# Editing an antibody Fv against a PqqD family protein

Target, a PqqD family protein from Lactobacillales (possibly one domain of it): MFELLLDTEFLTFSDQAVLVKEGYIFEINETGEEIIRMIIKGNDIDDIKLYLFEKFNVVDKHELDNDVDNFVEFLLKNELARRVL

Starting Fv: VH: DVQLQESGPSLVKPSQTLSLTCSVTGDTRNSPQWSWIRKFPGNRLEYMGYVFKRFFTFYNPSLKSRISITRDTSKNQYYLDLNSVTTEDTATYYCANPRDGYWGQGTLVTVSA VL: DIVLTQSPATLSVTPGNSVSLSCRASQSVRNYLHWYQQKSHESPRLLIKYASTRLSGIPSRFRGRGRGTRFRLSINSVETEDFGMYFCQQDKSANPTFGGGTKLEIK

In silico complex, binder last:
Amino acid sequence: MFELLLDTEFLTFSDQAVLVKEGYIFEINETGEEIIRMIIKGNDIDDIKLYLFEKFNVVDKHELDNDVDNFVEFLLKNELARRVL
Amino acid sequence: DVQLQESGPSLVKPSQTLSLTCSVTGDTRNSPQWSWIRKFPGNRLEYMGYVFKRFFTFYNPSLKSRISITRDTSKNQYYLDLNSVTTEDTATYYCANPRDGYWGQGTLVTVSA
Amino acid sequence: DIVLTQSPATLSVTPGNSVSLSCRASQSVRNYLHWYQQKSHESPRLLIKYASTRLSGIPSRFRGRGRGTRFRLSINSVETEDFGMYFCQQDKSANPTFGGGTKLEIK
Repeated sequence: MFELLLDTEFLTFSDQAVLVKEGYIFEINETGEEIIRMIIKGNDIDDIKLYLFEKFNVVDKHELDNDVDNFVEFLLKNELARRVL
Repeated sequence: DVQLQESGPSLVKPSQTLSLTCSVTGDTRNSPQWSWIRKFPGNRLEYMGYVFKRFFTFYNPSLKSRISITRDTSKNQYYLDLNSVTTEDTATYYCANPRDGYWGQGTLVTVSA
Repeated sequence: DIVLTQSPATLSVTPGNSVSLSCRASQSVRNYLHWYQQKSHESPRLLIKYASTRLSGIPSRFRGRGRGTRFRLSINSVETEDFGMYFCQQDKSANPTFGGGTKLEIK
């Protein structure tokens, strides 16, 4: 389980979502937005992987799973998110 | 076993857009972050920005209003567009995954009237 | 942004002698500090990641040390192929930055 840190802002306007942390702005595309929304709703990483596999008609499941793992690791490293016990 | 190759013009006029392509070959499944980095005359390196697969893009705040980095997954290519260039944008441009030690050869782009 | 200050700017050395290059960060980067070598007309080559981990194929004469704000790259018994530019780079922050470099040249 993961959650955004309190000082990580998730903002949406027009057709652009962003994460903001300590003045840095990350331009989130549609797939990234889906992941962030699922984290906010309390879905675990396995739920996220299954959802994306089905929604985006993914050809290489191993690559998708690895990509999601790496994105979550990026969120954790940059203190955009944390693990929840 | 991953190889990167930059391509694009070597000369661009002031106020135009600099557009470069990075072509990637090899197994990139464990390489989610792809970057553009430039080296100015005088050996100063600047991290311009990066694409993290199809999830997000980050730009160096000093370039944010002028830079675009995009990806074409079907071609395994990454693109740099830098708008409104000046002579101060003259540099060698690299595409890279620096964490894993993958760098292209670099391409010198001169901005001159 | 995190500023990396490298010193000295230029280091002249006779092959066979040992050197130490310094990199200081304006704030803690923990161990997210990496060292690159760049020779004339070549792309940067990653030597050391995470302050002290040599990449495969990098000679053992290269050693990295440090954590937080102070880092060093040591080259024991410099060889003629070692001359060139050395850069430290941090990616602790979301906006990675490079130091200004140290030029290692023959005395």

The site combines a strand, Tyr24 to Ile28, and the loop residue Asn29 with helical surfaces at Thr31 to Ile35 and Glu63 to Asn78. It offers aromatic rings (Tyr24, Phe26, Phe71, Phe74) alongside charges (Glu63, Asp67, Lys77).

Binder residues carry H: or L: for the heavy or light chain and are numbered sequentially along each; target residues have no prefix. Each step edits the template, the best design so far, and is compared with it. All structures and binding effects here are inferred by computation, not observed.

## Step 1: proline in place of L:Ala94

Proline at this CDR-L3 position is predicted to be advantageous. Alanine packs against Tyr24 and Phe26; proline keeps both and adds Asn78. Its compact ring may suit the aromatic surface while steadying the loop. The edit enters the template.

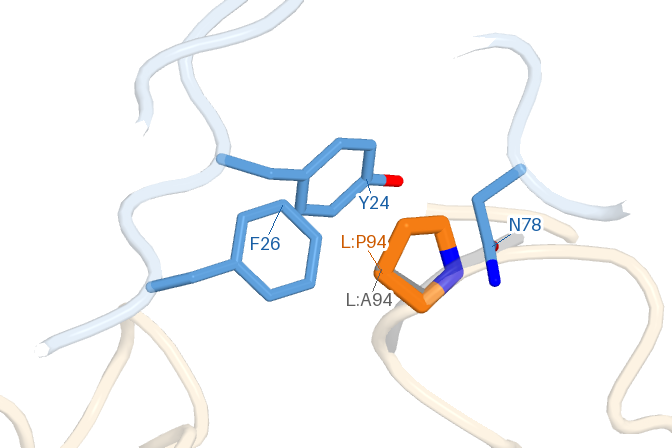
Proline in place of L:Ala94 beside Tyr24, Phe26 and Asn78, with the old side chain gray, the new one orange and target residues blue. The close-ups each come from a single predicted structure, whose polar contacts are dashed; a bond that most other predictions lack is treated as absent in the text.

## Step 2: glutamate in place of H:Phe55

With glutamate here in CDR-H2, the design is less likely to bind, by the model. Phenylalanine lies against Thr31, Gly32, Ile35, Asp67 and Phe71. Glutamate retains the backbone hydrogen bond with Asn29 but packs only on Gly32 and Phe71. A negative charge probably sits poorly in this partly nonpolar spot near Asp67. Phenylalanine stays.

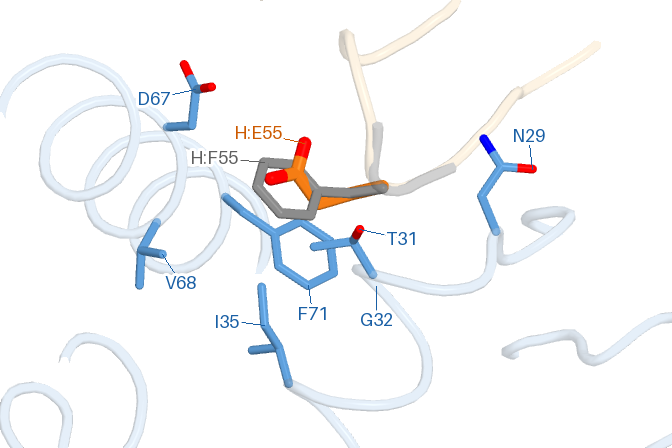
Glutamate in place of H:Phe55, with Asn29, Gly32, Ile35, Asp67 and Phe71.

## Step 3: aspartate in place of H:Arg54

This charge reversal in CDR-H2 is predicted to be tolerated. Arginine rests on Thr31, whereas aspartate only grazes Asn29, Thr31 and Gly32, and H:Arg29 loses a salt bridge to Asp60. Neither contact seems essential in this template, which is left unchanged.

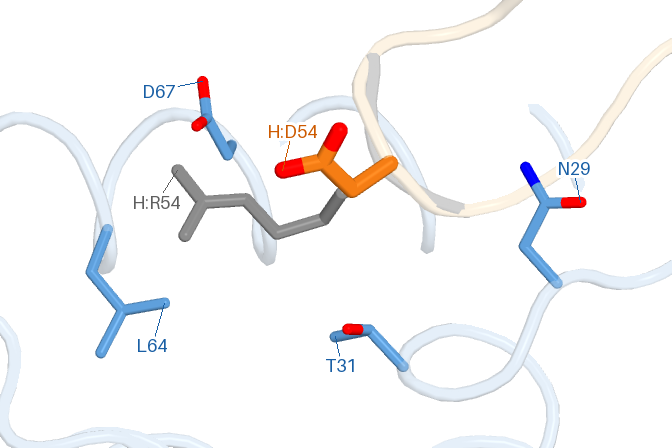
Aspartate in place of H:Arg54, near Asn29, Thr31, Leu64 and Asp67.

## Step 4: tyrosine in place of H:Phe58

By the score, tyrosine is about level with phenylalanine. Both rings pack from CDR-H2 onto Tyr24 and Phe26, so the hydroxyl appears to add little and cost little. The template keeps phenylalanine.

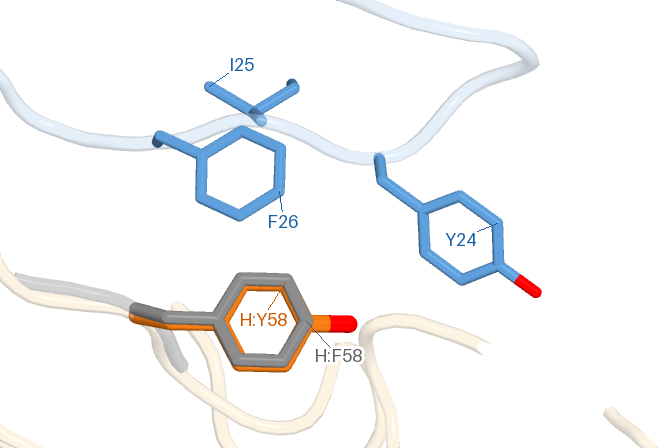
Tyrosine in place of H:Phe58, beside Tyr24, Ile25 and Phe26.

## Step 5: asparagine in place of H:Phe55

Asparagine is predicted to be severely damaging. The backbone bond with Asn29 survives, but of the ring's packing partners only Phe71 remains, and H:Lys53 stops packing on Asp67. The amide may give up nonpolar contact without finding a compensating polar partner. The edit is dropped.

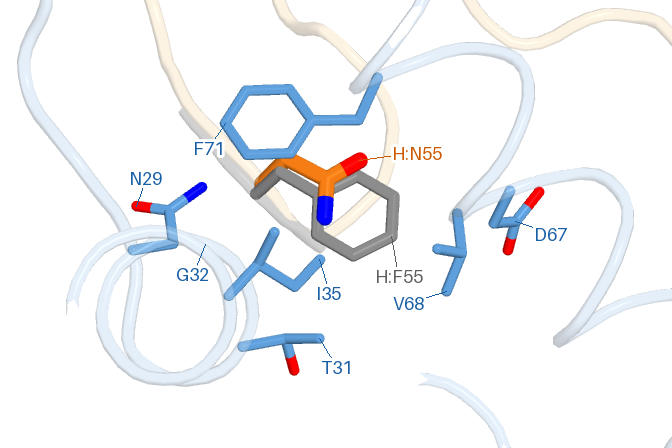
Asparagine in place of H:Phe55, with Asn29, Ile35, Asp67 and Phe71.

## Step 6: leucine in place of H:Phe52

The leucine variant is inferior by the score. Phenylalanine in CDR-H2 spans Asn70, Phe71 and Phe74. Leucine reaches only the two rings, and H:Phe56 loses contact with Ile28. A broad, flat side chain seems to cover this helix better and may support its neighbor, so phenylalanine remains.

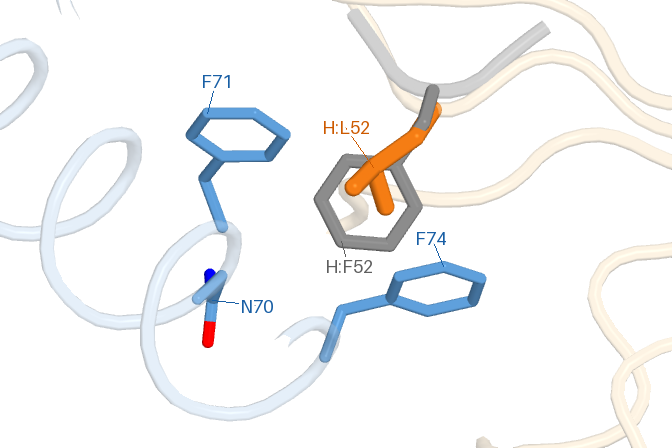
Leucine in place of H:Phe52, against Asn70, Phe71 and Phe74.

## Step 7: valine in place of H:Pro32

Valine in CDR-H1 makes the design more likely to bind, by the model. Both residues pack on Asn70, so the contacts do not explain the gain; freeing the backbone from proline's constraint is one possibility. The template now carries H:Val32 and L:Pro94.

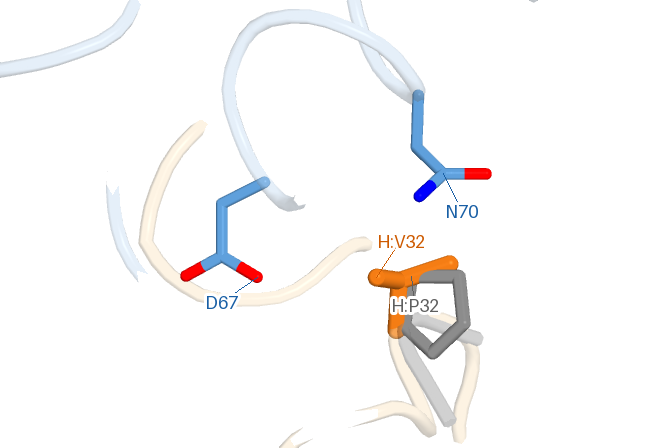
Valine in place of H:Pro32, near Asp67 and Asn70.

## Step 8: arginine in place of H:Phe56

This CDR-H2 edit is predicted to be highly damaging. Phenylalanine nestles among Phe26, Ile28, Phe71 and Phe74, bridging strand and helix. With arginine, the model cannot place the binder reliably. Burying a charge in so hydrophobic a patch is a likely cause, and the edit is discarded.

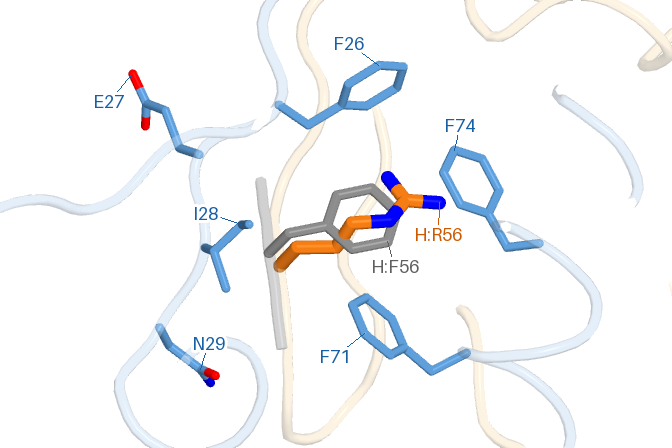
Arginine in place of H:Phe56, with Phe26, Ile28, Phe71 and Phe74.

## Step 9: alanine in place of L:Pro94

Returning to alanine leaves the design about as likely to bind, by the model. Both residues pack on Tyr24 and Phe26 here. Alanine adds a backbone hydrogen bond to Asn78, while H:Pro61 and L:Asp1 gain contacts with Tyr24. Proline stays, though its earlier advantage is not evident alongside H:Val32.

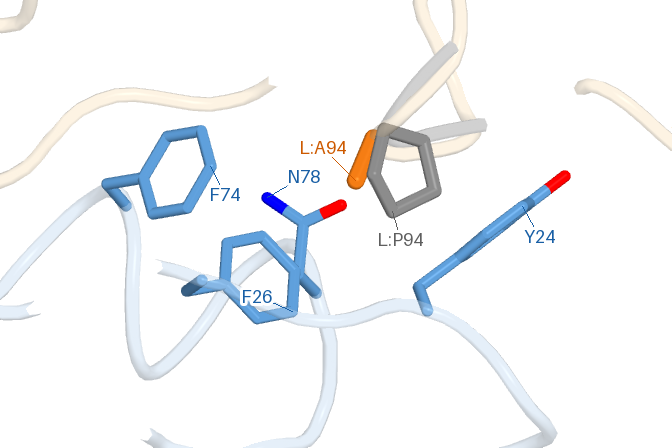
Alanine in place of L:Pro94, beside Tyr24, Phe26, Phe74 and Asn78.

## Step 10: proline in place of L:Asp91

By the score, proline at this CDR-L3 position is far inferior. Aspartate makes a backbone hydrogen bond to Lys77, while the variant has no dependable docked structure. Proline removes a negative charge near the lysine and restricts the backbone; either could matter. Aspartate is retained.

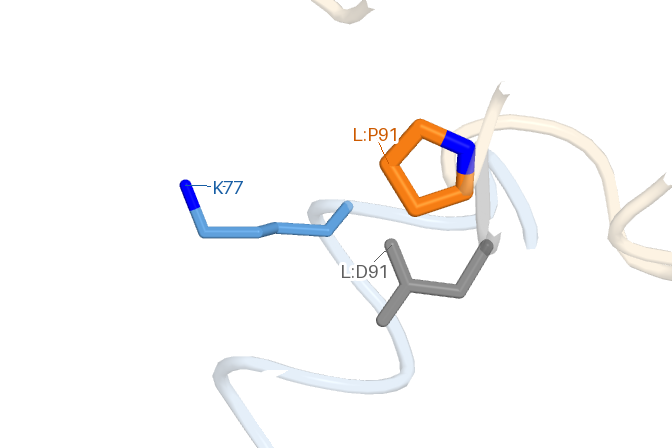
Proline in place of L:Asp91, with Lys77.

## Step 11: serine in place of H:Phe55

Serine gives a design that is superior by the score. It gives up the ring's packing except on Phe71, keeps the backbone pairing with Asn29 and adds another hydrogen bond to that residue. H:Arg54 now packs on Leu64 and bonds backbone to backbone with Gly32, and H:Asn30 gains a backbone hydrogen bond to Asn66. Meanwhile H:Arg29 loses Asp60 and Glu63, and H:Phe52 loses Phe71.

Glutamate and asparagine also shed packing, so lost packing alone cannot explain their results. Serine may be small enough to let the loop settle closer, repaying the loss, although it is also the only one tried with H:Val32 present. It joins the template.

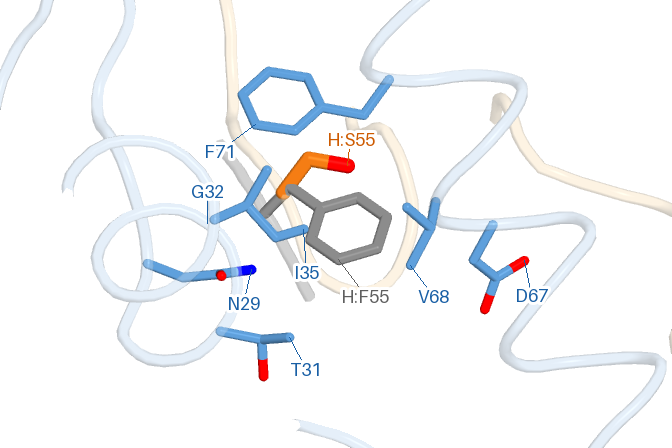
Serine in place of H:Phe55, with Asn29, Thr31, Gly32, Asp67 and Phe71.

## Step 12: phenylalanine in place of L:Pro94

The model finds this variant much less likely to bind. Phenylalanine keeps proline's contacts with Tyr24, Phe26 and Asn78 and extends to Lys21 and Leu80. H:Pro61, L:Asp1 and L:Asn95 also gain contacts with Tyr24. These additions do not account for the decline, but the ring may be too bulky where alanine and proline fit. Proline is kept.

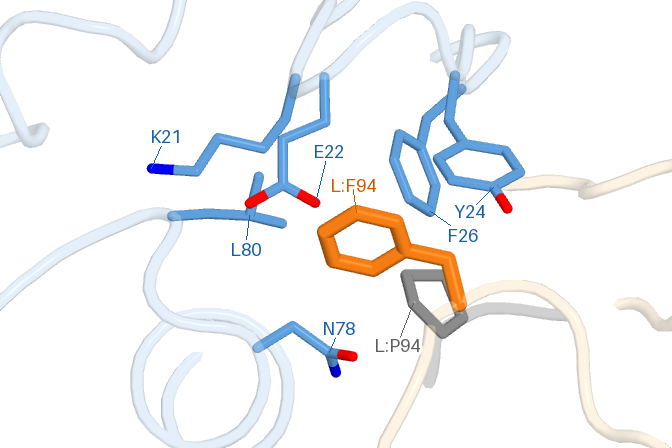
Phenylalanine in place of L:Pro94, among Lys21, Tyr24, Phe26, Asn78 and Leu80.

## Step 13: asparagine in place of L:Asp91

The amide is predicted to be strongly damaging. In the current template, aspartate holds Lys77 through both a salt bridge and a backbone hydrogen bond; with asparagine, the binder's placement becomes uncertain. The two side chains are nearly the same size, which points to charge as the important feature. The template stands.

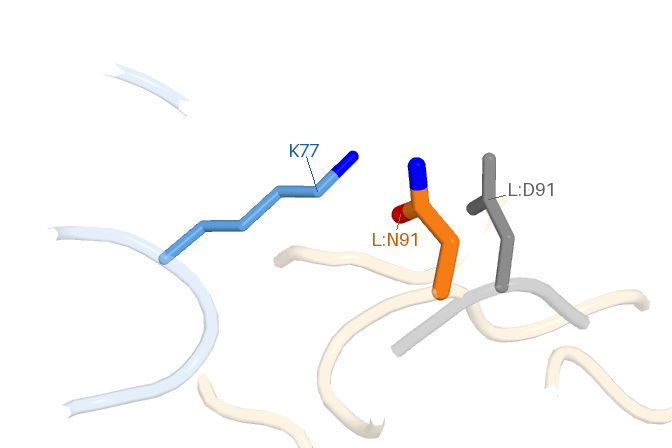
Asparagine in place of L:Asp91, with Lys77.

## Step 14: alanine in place of L:Ser93

Alanine is predicted to be tolerated, with no clear gain. Like serine, it only brushes Tyr24 and Asn78 from CDR-L3, suggesting that the hydroxyl contributes little. Serine stays.

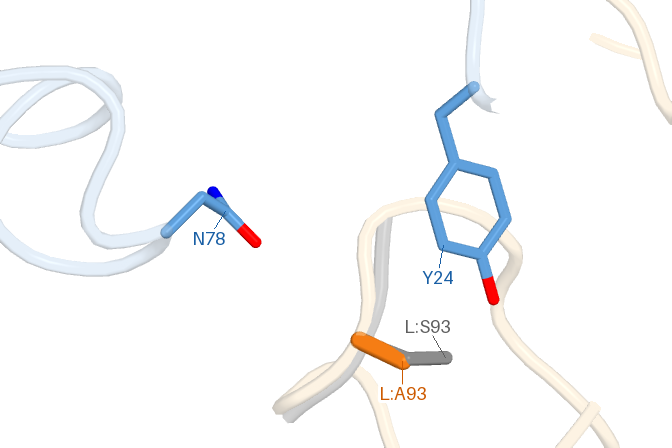
Alanine in place of L:Ser93, near Tyr24 and Asn78.

## Step 15: tyrosine in place of L:Asp91

Tyrosine proves far inferior by the score. It cannot reproduce aspartate's salt bridge to Lys77, and no trustworthy arrangement of the complex emerges. Bulk may contribute, but loss of charge is what all the replacements here share. The edit is not kept.

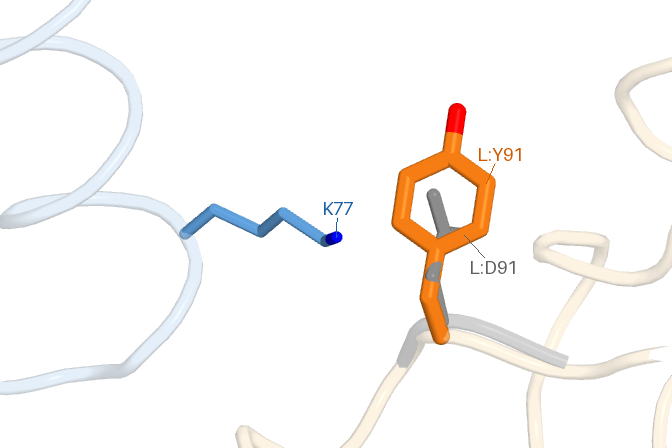
Tyrosine in place of L:Asp91, overlaid on the template's pose beside Lys77.

## The resulting design

The best design overall: VH: DVQLQESGPSLVKPSQTLSLTCSVTGDTRNSVQWSWIRKFPGNRLEYMGYVFKRSFTFYNPSLKSRISITRDTSKNQYYLDLNSVTTEDTATYYCANPRDGYWGQGTLVTVSA VL: DIVLTQSPATLSVTPGNSVSLSCRASQSVRNYLHWYQQKSHESPRLLIKYASTRLSGIPSRFRGRGRGTRFRLSINSVETEDFGMYFCQQDKSPNPTFGGGTKLEIK

It carries L:Pro94, H:Val32 and H:Ser55 and is far more likely to bind than the starting Fv, by the model. In its confidently predicted interface, H:Lys53 forms salt bridges with Glu63 and Asp67, H:Arg54 with Asp67, and H:Arg99 with Glu73.

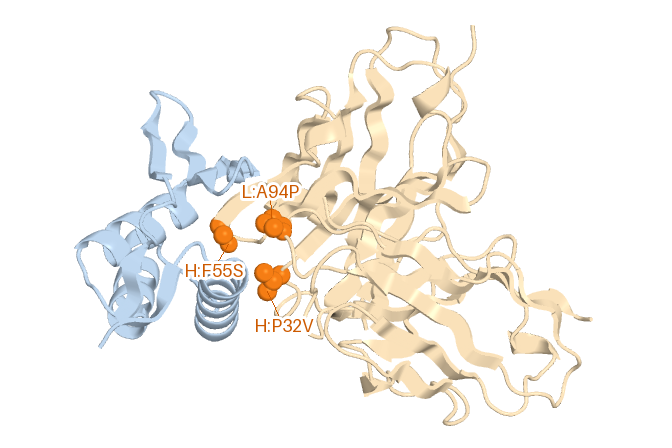
The whole complex, with the target pale blue, the binder pale orange and side chains that differ from the start as orange spheres.

## What this target wants

The predictions favor an aromatic CDR-H2: phenylalanine at H:56 in the hydrophobic patch between strand and helix, phenylalanine at H:52 against Asn70 and Phe74, and phenylalanine or tyrosine at H:58 over Tyr24 and Phe26. Backbone bonds from H:55 to Asn29 and H:57 to Glu27 accompany this packing. Serine does best of the residues tried at H:55, and valine is preferred to proline at H:32. Basic side chains face the helix's acidic residues, although H:Arg54 is replaceable in an early template.

On the light chain, the predictions favor aspartate at L:91, paired with Lys77, and a compact proline or alanine at L:94. They argue against a neutral residue at L:91, a large aromatic at L:94, arginine at H:56, leucine at H:52, and glutamate or asparagine at H:55.